Engineer: The target is an SMI1/KNR4 family protein from Lachnospiraceae: MENICWKYVSPLKEKSAVDVLEIKYHYPLPDDLKKCILEYNAGVPSPCLFDFGENKNKVFGGLLSYNIDDLDNIYDFVALFENQDKSGLSMLPFGIDPAGNFICLKNEKIVFYDHETERAILICDTFTQFLEMLHD

The starting nanobody, numbered sequentially along its chain, is: QVQLQESGGGLVQPGGSLRLSCAASGDLSSFRYEGWYRQSPGKQRELVATINRRGILFHVYSVKGRFTISRENAKNAWYLQMNSLKPEDTGVYYCHALSKSMRNSWGQGTQVTVSS

The two are predicted to dock like this:
């Protein structure tokens, strides 16, 4: 966290927006991710590259915004991850890359979701660990 | 389906410059991201630079300070100015766009070769 500069932050217009979405989808956020969103909503990290397995130089393009009028807001995408019976989410997106892939919470872990293959691949266990992986 | 067409590649000596251009068949306002990727022989296609709809630029560290992405909305085009070219920059360069409907569009690629 201390080695990351967050740029282009769009402060939350509604401070309760994260809570509202957690309640709506029954998907509580881990404290480290929630704190980061509340402080750096829509922020673009520097450094922003990460590696996992054989995947190199993947891009964390920024946090999805909880302001509905922002570019790459969570409300445009969250329905893609709703269970078919509307019982909740299969995973929660929190980041996007320039190719339209997502970085998500799934079973409390951090996964990369490839939107073209519709596959989720484990990156790491926690959001804090994910931020520690970011490099130039 | 939007179509993308690159131009401006070629052979250049180390230290030289090239300017790549990408022309889109449609209005750029339909995109979330425009960018440039490259693929060196035997390697995966990798991001070089992007610009989002709000004009926020990103360049990977290996090209920062040498390459500059830019956009001309009126011409439905974006560019990659490549300065201080190195042999390591050799590869096929692809322009790329991600639409608001989450569709990726790719150009056919233009060869950039940096050699003595």
């Amino acid at each position: 966290m201390e080695n990351i500069c967050w740029k282009y932050v769009s402060p939350l217009k509604e401070k309760s927006a994260v809570d509202v979405l957690e309640i709506k989808y029954h998907y509580p956020l881990p404290d480290d991710l929630k704190k980061c969103i509340l402080e750096y909503n829509a922020g673009v990290p520097s450094p922003c590259l990460f590696d996992f397995g054989e995947n190199k130089n993947k891009v964390f393009g920024g946090l999805l915004s909880y302001n509905i009028d922002d570019l790459d807001n969570i409300y445009d995408f969250v329905a893609l991850f709703e269970n078919q019976d509307k019982s909740g989410l299969s995973m929660l997106p929190f980041g996007i890359d320039p190719a339209g892939n997502f970085i998500c919470l799934k079973n409390e872990k951090i996964v990369f979701y490839d939107h073209e293959t519709e596959r989720a691949i484990l990156i790491c266990d926690t959001f804090t660990q994910f931020l520690e992986m970011l490099h130039d | 389906q939007v179509q993308l067409q690159e131009s401006g590649g070629g052979l250049v000596q180390p230290g030289g410059s090239l300017r790549l251009s990408c022309a889109a068949s449609g209005d750029l306002s339909s995109f979330r991201y425009e960018g440039w990727y490259r693929q060196s022989p035997g390697k995966q296609r990798e991001l070089v630079a992007t610009i989002n709809r709000r004009g926020i630029l990103f360049h990977v560290y290996s090209v920062k300070g040498r390459f500059t992405i830019s956009r001309e909305n009126a011409k439905n085009a974006w560019y990659l100015q490549m300065n201080s070219l190195k042999p390591e920059d050799t590869g096929v360069y692809y322009c790329h766009a991600l639409s608001k409907s989450m569709r990726n569009s790719w150009g056919q690629g233009t060869q950039v070769t940096v050699s003595s």

Analyst: All structures here, and all judgments of whether an edit helps, harms or preserves binding, are computed rather than measured.

Engineer: What does N52Y in CDR2 do?

Analyst: It is predicted to strengthen binding, and this variant becomes the parent. The binder's Asn52 lies against target Leu71, whereas tyrosine reaches target Val44 and Gly61 and hydrogen-bonds to the Gly61 backbone. A broad ring with a polar tip probably suits that exposed stretch of main chain.

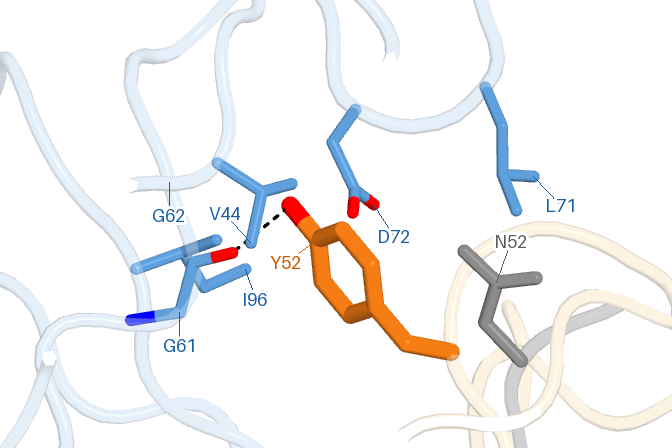
N52Y is shown with the old side chain gray, the new one orange, and target residues including Val44, Gly61 and Leu71 blue. The close-ups each come from a single predicted structure, whose polar contacts are dashed; some don't hold up in repeat predictions, and the text doesn't count them.

Engineer: How about Y33Q in CDR1?

Analyst: That variant ranks far worse, so the parent stays. The binder's Tyr33 hydrogen-bonds to target Asp72 and rests on target Pro98. Glutamine keeps the proline contact but drops the hydrogen bond, apparently with nothing to compensate.

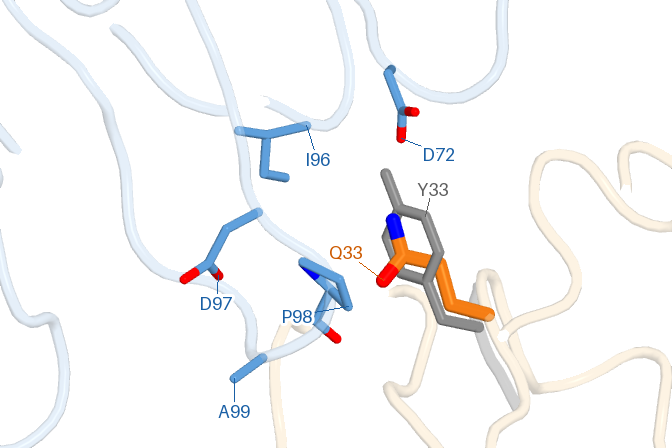
Y33Q is shown with target Asp72 and Ile96 through Ala99.

Engineer: And Y33R at the same position?

Analyst: It ranks about level with the parent and is not kept. Arginine forms a salt bridge with target Asp72 and leaves target Pro98, which the binder's Leu47 now touches. These changes may offset each other.

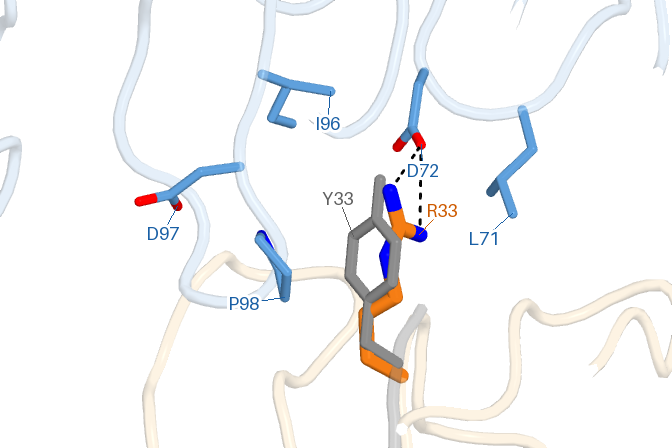
Y33R appears beside target Leu71, Asp72 and Pro98.

Engineer: What happens with F58V in CDR2?

Analyst: It is a predicted loss and is dropped. Both side chains touch target Cys48, and the binder's Tyr52 even adds a contact with target Val59, so the contacts alone do not explain it. Valine may simply cover less surface.

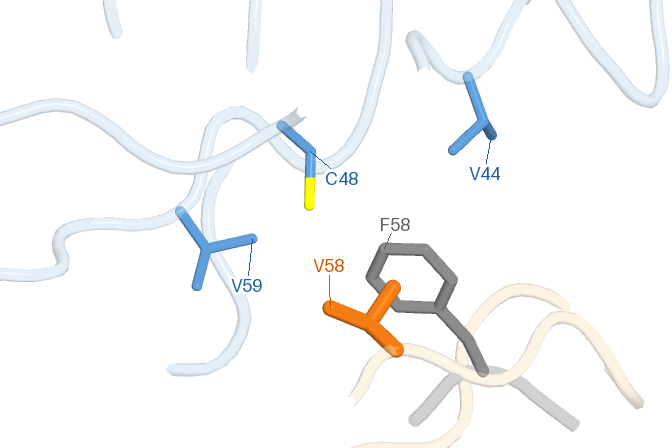
F58V is drawn with target Val44, Cys48 and Val59.

Engineer: What about Y33F and F58Y together?

Analyst: The pair ranks better and joins N52Y in the parent. The binder's Phe33 gives up the hydrogen bond to target Asp72 but spreads over target Ile96, Pro98, Ala99 and Gly100. Binder position 58 moves from target Cys48 to Val59 and Pro98. The nanobody settles differently, bringing its Leu98 against target His115 and its Lys100 into a salt bridge with target Asp76. This comparison cannot divide the credit between the edits.

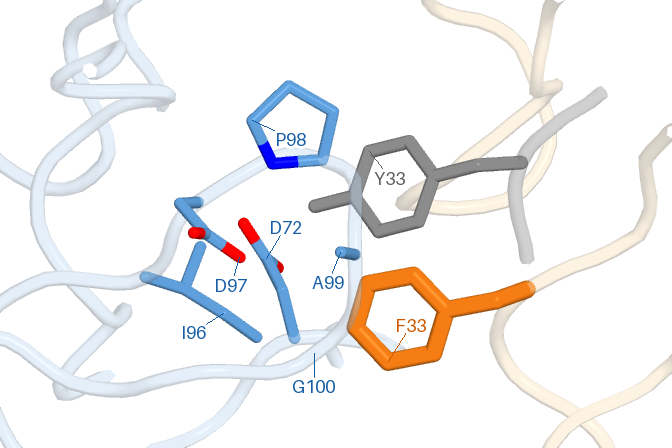
Y33F is shown with target Asp72 and Ile96 through Gly100.

Engineer: Suppose Y58F reverses just one of those edits.

Analyst: The predicted loss is large, so the binder keeps Tyr58. Without its hydroxyl, the ring leaves target Val59 and Pro98 for Cys48, the binder moves, and its Leu98 loses target His115. The hydroxyl seems to favor the parent's arrangement, although no hydrogen bond from it is evident.

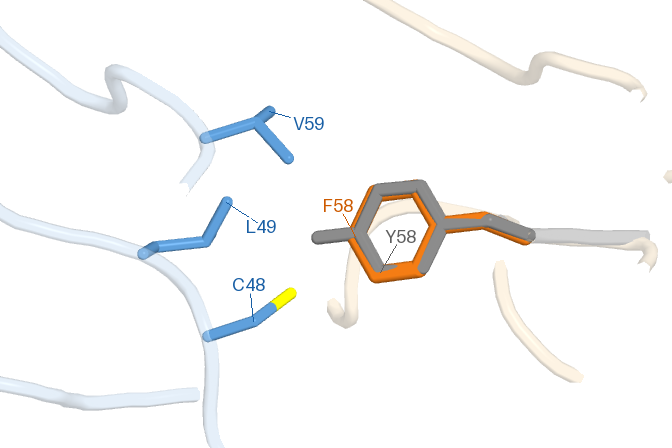
Y58F appears near target Cys48, Leu49 and Val59, with the old binder laid onto the new pose.

Engineer: And reversing the first edit with Y52N?

Analyst: That is predicted to weaken binding, and the binder's Tyr52 stays. Tyrosine lies against target Gly61 and Pro98 and bonds to the Gly61 backbone, while asparagine finds no lasting partner and the binder shifts. The longer reach appears useful in this parent too.

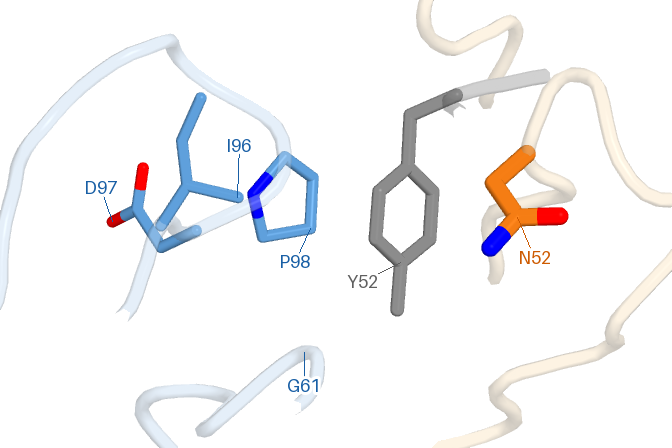
Y52N is drawn with target Gly61, Ile96, Asp97 and Pro98.

Engineer: What does N104Q do in CDR3?

Analyst: It brings a predicted gain and is carried into the parent. The binder's Asn104 only grazes target His115 and Glu116. Glutamine rests against that histidine and hydrogen-bonds to the glutamate, probably because its extra methylene puts the amide within reach. The binder's Met102 also picks up target Leu80.

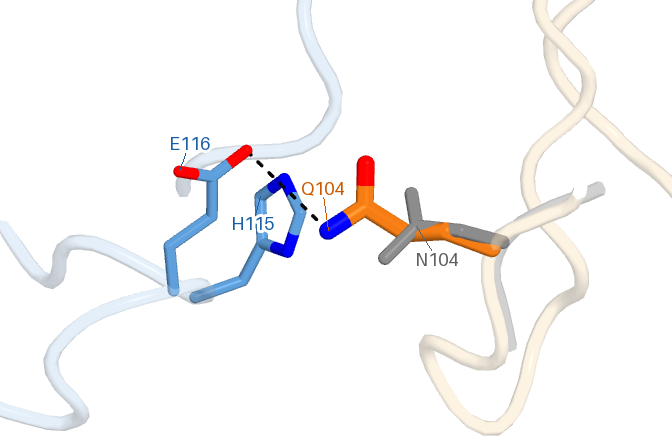
N104Q is shown beside target His115 and Glu116.

Engineer: How does Y58V fare on this parent?

Analyst: It ranks far worse and is discarded. Valine touches target Cys48 in place of Val59 and Pro98. As the binder repositions, its Phe33 loses target Ala99 and Gly100, and its Arg32 loses the salt bridge to target Asp76. Position 58 thus seems to influence how CDR1 sits.

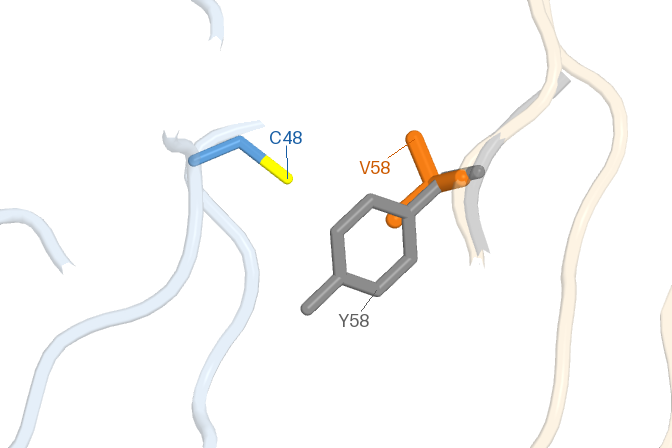
Y58V appears with target Cys48, with the old binder superimposed on the new pose.

Engineer: What about a larger ring, F33W?

Analyst: Predicted binding falls sharply, so the binder retains Phe33. Tryptophan keeps target Pro98 but trades Ile96, Ala99 and Gly100 for Gly61 and Asp97. The binder moves, and its Thr50 and Tyr52 no longer lie against target Pro98. The indole may be too bulky to sit where phenylalanine does.

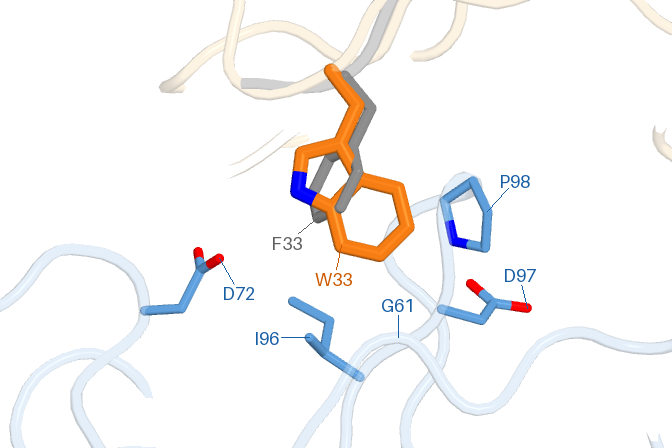
F33W is shown with target Gly61, Asp97 and Pro98, with the old binder laid onto the new pose.

Engineer: What comes of R32K in CDR1?

Analyst: A large predicted loss, and the parent is unchanged. The local contacts do not explain it, since lysine preserves the bond to the target's Leu71 backbone, the salt bridge with its Asp76 and the contact with its Phe77. Elsewhere, binder Tyr52 and Arg53 lose hydrogen bonds to the backbones of target Gly61 and Leu63, respectively, so the cost may be indirect.

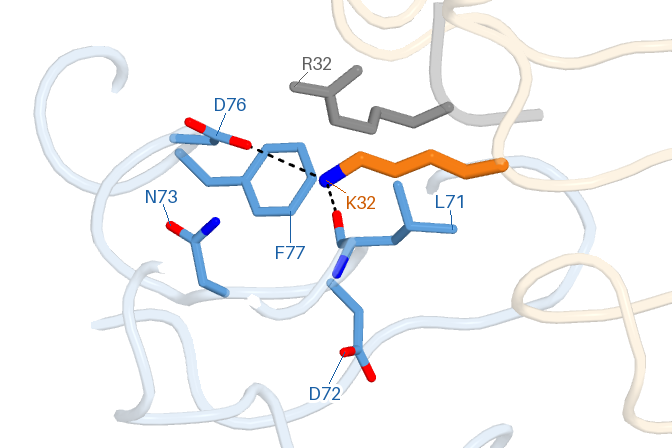
R32K is drawn with target Leu71, Asp72, Asp76 and Phe77.

Engineer: And L98S in CDR3?

Analyst: This variant ranks far worse and is set aside. The binder's Leu98 leans on target His115 in the parent, and small, polar serine would offer less surface there. That is only an inference, because the variant cannot be placed reliably on the target.

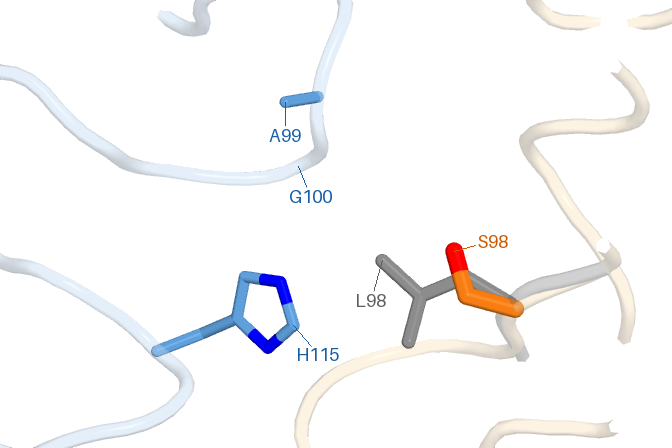
L98S appears near target Ala99, Gly100 and His115, with the variant laid onto the parent's pose.

Engineer: How do R53S and Y58E do together?

Analyst: They are predicted to weaken binding greatly, and neither is kept. The binder's Arg53 bonds to the backbones of target Ala42 and Leu63 and pairs with target Asp72, whereas serine just brushes target Leu71. Glutamate at binder position 58 leaves target Val59 and Pro98 and scarcely reaches Cys48. The binder shifts, and either edit could be responsible.

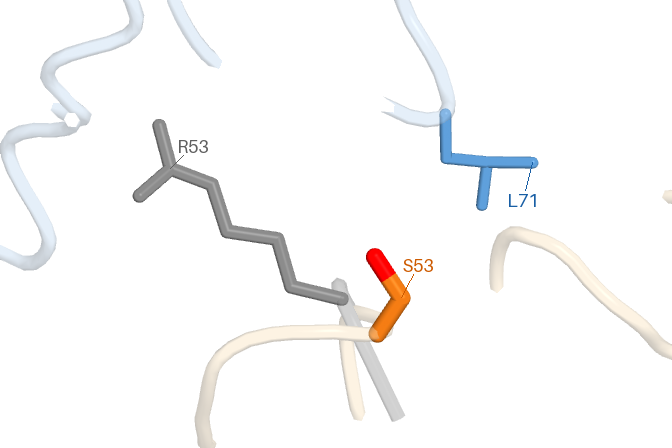
R53S is shown beside target Leu71, with the old binder superimposed on the new pose.

Engineer: What does Y58F do now that the parent carries Gln104?

Analyst: Again it ranks far worse, and tyrosine stays. Phenylalanine goes to target Cys48 and Leu49 instead of Val59 and Pro98, and the displaced binder's Phe33 loses target Ala99 and Gly100. The preference for the hydroxyl holds in both parents.

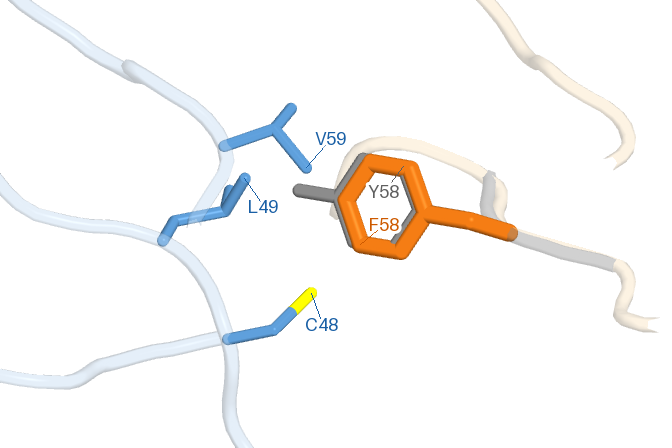
Y58F is drawn with target Cys48, Leu49 and Val59, with the old binder laid onto the new pose.

Engineer: What about Y58Q combined with L98F?

Analyst: The result is a large predicted loss, and both edits are dropped. They replace the binder's Tyr58, which meets target Val59 and Pro98, and its Leu98, which meets target His115. No dependable arrangement emerges for the variant, so its contacts are unknown, as is each edit's share of the loss.

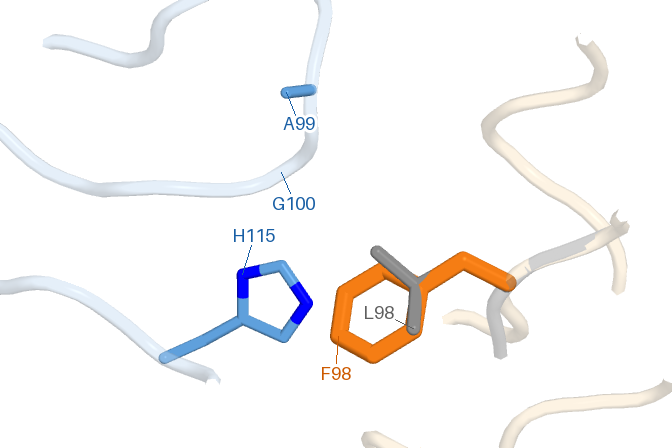
L98F is shown with target Ala99, Gly100 and His115.

Engineer: How does F33I compare?

Analyst: Predicted binding is essentially unchanged, and the parent stays. Of phenylalanine's partners in the target loop, isoleucine keeps only Ala99. The binder's Arg32 also switches its salt bridge from target Asp76 to Asp72 and loses its bond to target Leu71. The contacts do not readily explain the tie, but an aromatic ring appears dispensable here.

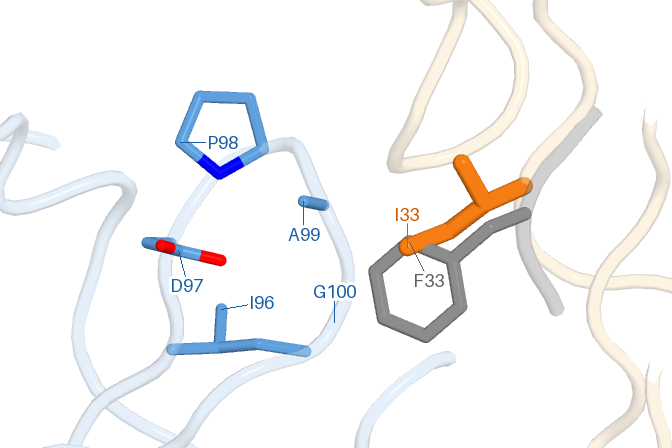
F33I appears beside target Ile96 through Gly100.

Engineer: And F33Y with R53Y?

Analyst: That pair ranks far worse and is not adopted. The binder's Tyr33 holds target Pro98 and Gly100 but loses Ile96 and Ala99. Its Tyr53 touches target Asp72 and Ile96 without arginine's salt bridge or backbone hydrogen bonds. Losing that polar network is a plausible cause, though the effects of the edits cannot be separated.

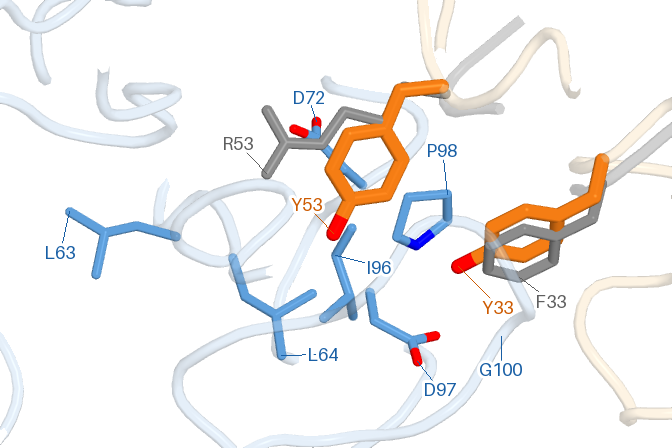
R53Y and F33Y are drawn with target Leu63, Asp72, Ile96, Pro98 and Gly100.

Engineer: What happens with R53K and M102R?

Analyst: Binding is predicted to be much weaker, so the parent stands. Despite keeping the charge, the binder's Lys53 merely touches target Leu71, without arginine's polar bonds. Arginine at binder position 102 retains target Phe77 and Phe102 but loses methionine's contacts with target Leu80 and His115, and its charge may suit this largely nonpolar patch poorly. The binder also moves, and neither edit can be blamed alone.

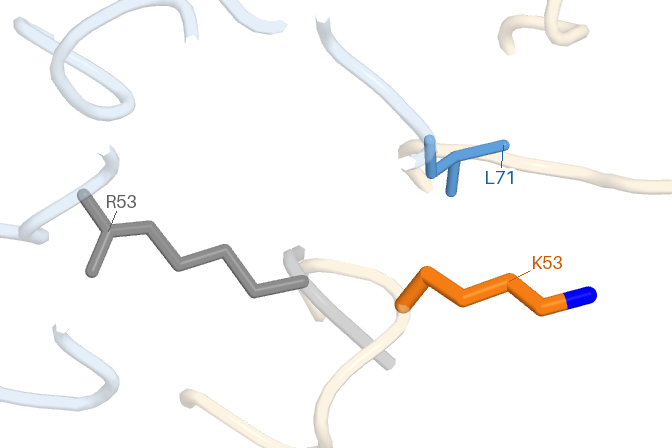
R53K is shown near target Leu71, with the old binder superimposed on the new pose.

Engineer: Which design is best overall?

Analyst: The parent carrying Y33F, N52Y, F58Y and N104Q ranks far better than the start, and its interface is predicted with confidence. Its sequence is: QVQLQESGGGLVQPGGSLRLSCAASGDLSSFRFEGWYRQSPGKQRELVATIYRRGILYHVYSVKGRFTISRENAKNAWYLQMNSLKPEDTGVYYCHALSKSMRQSWGQGTQVTVSS

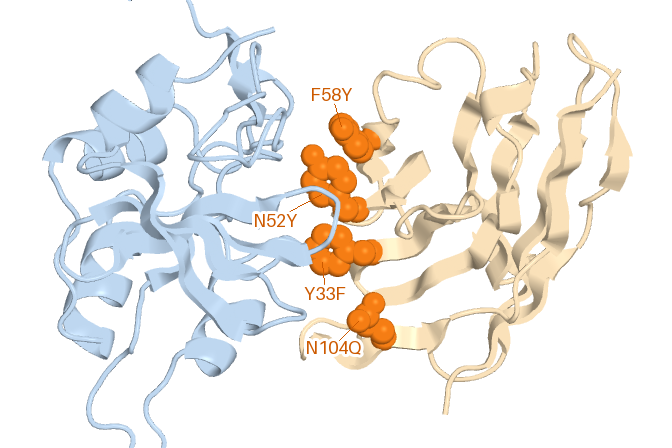
The whole final complex is shown with the target pale blue, the binder pale orange and the side chains that differ from the start as orange spheres.

Engineer: What does this target want from a binder?

Analyst: The predictions favor surrounding target Pro98 with binder Phe33, Thr50, Tyr52 and Tyr58. Position 33 suits a moderately sized hydrophobic side chain, either phenylalanine or isoleucine. Position 52 favors tyrosine, which reaches the target's Gly61 backbone, and position 58 favors tyrosine even over phenylalanine in this setting.

Binder Arg32 and Lys100 pair with target Asp76, while binder Arg53 engages target Asp72 and backbone groups. In CDR3, the favored design has Leu98 against target His115, Met102 on the target's Phe77, Leu80 and Phe102, and Gln104 reaching target Glu116.

The predictions argue against lysine at binder position 32, tryptophan or glutamine at 33, asparagine at 52, valine or phenylalanine at 58, and serine at 98. Replacing binder Arg53 or Met102 also looks risky, though that evidence comes only from paired edits.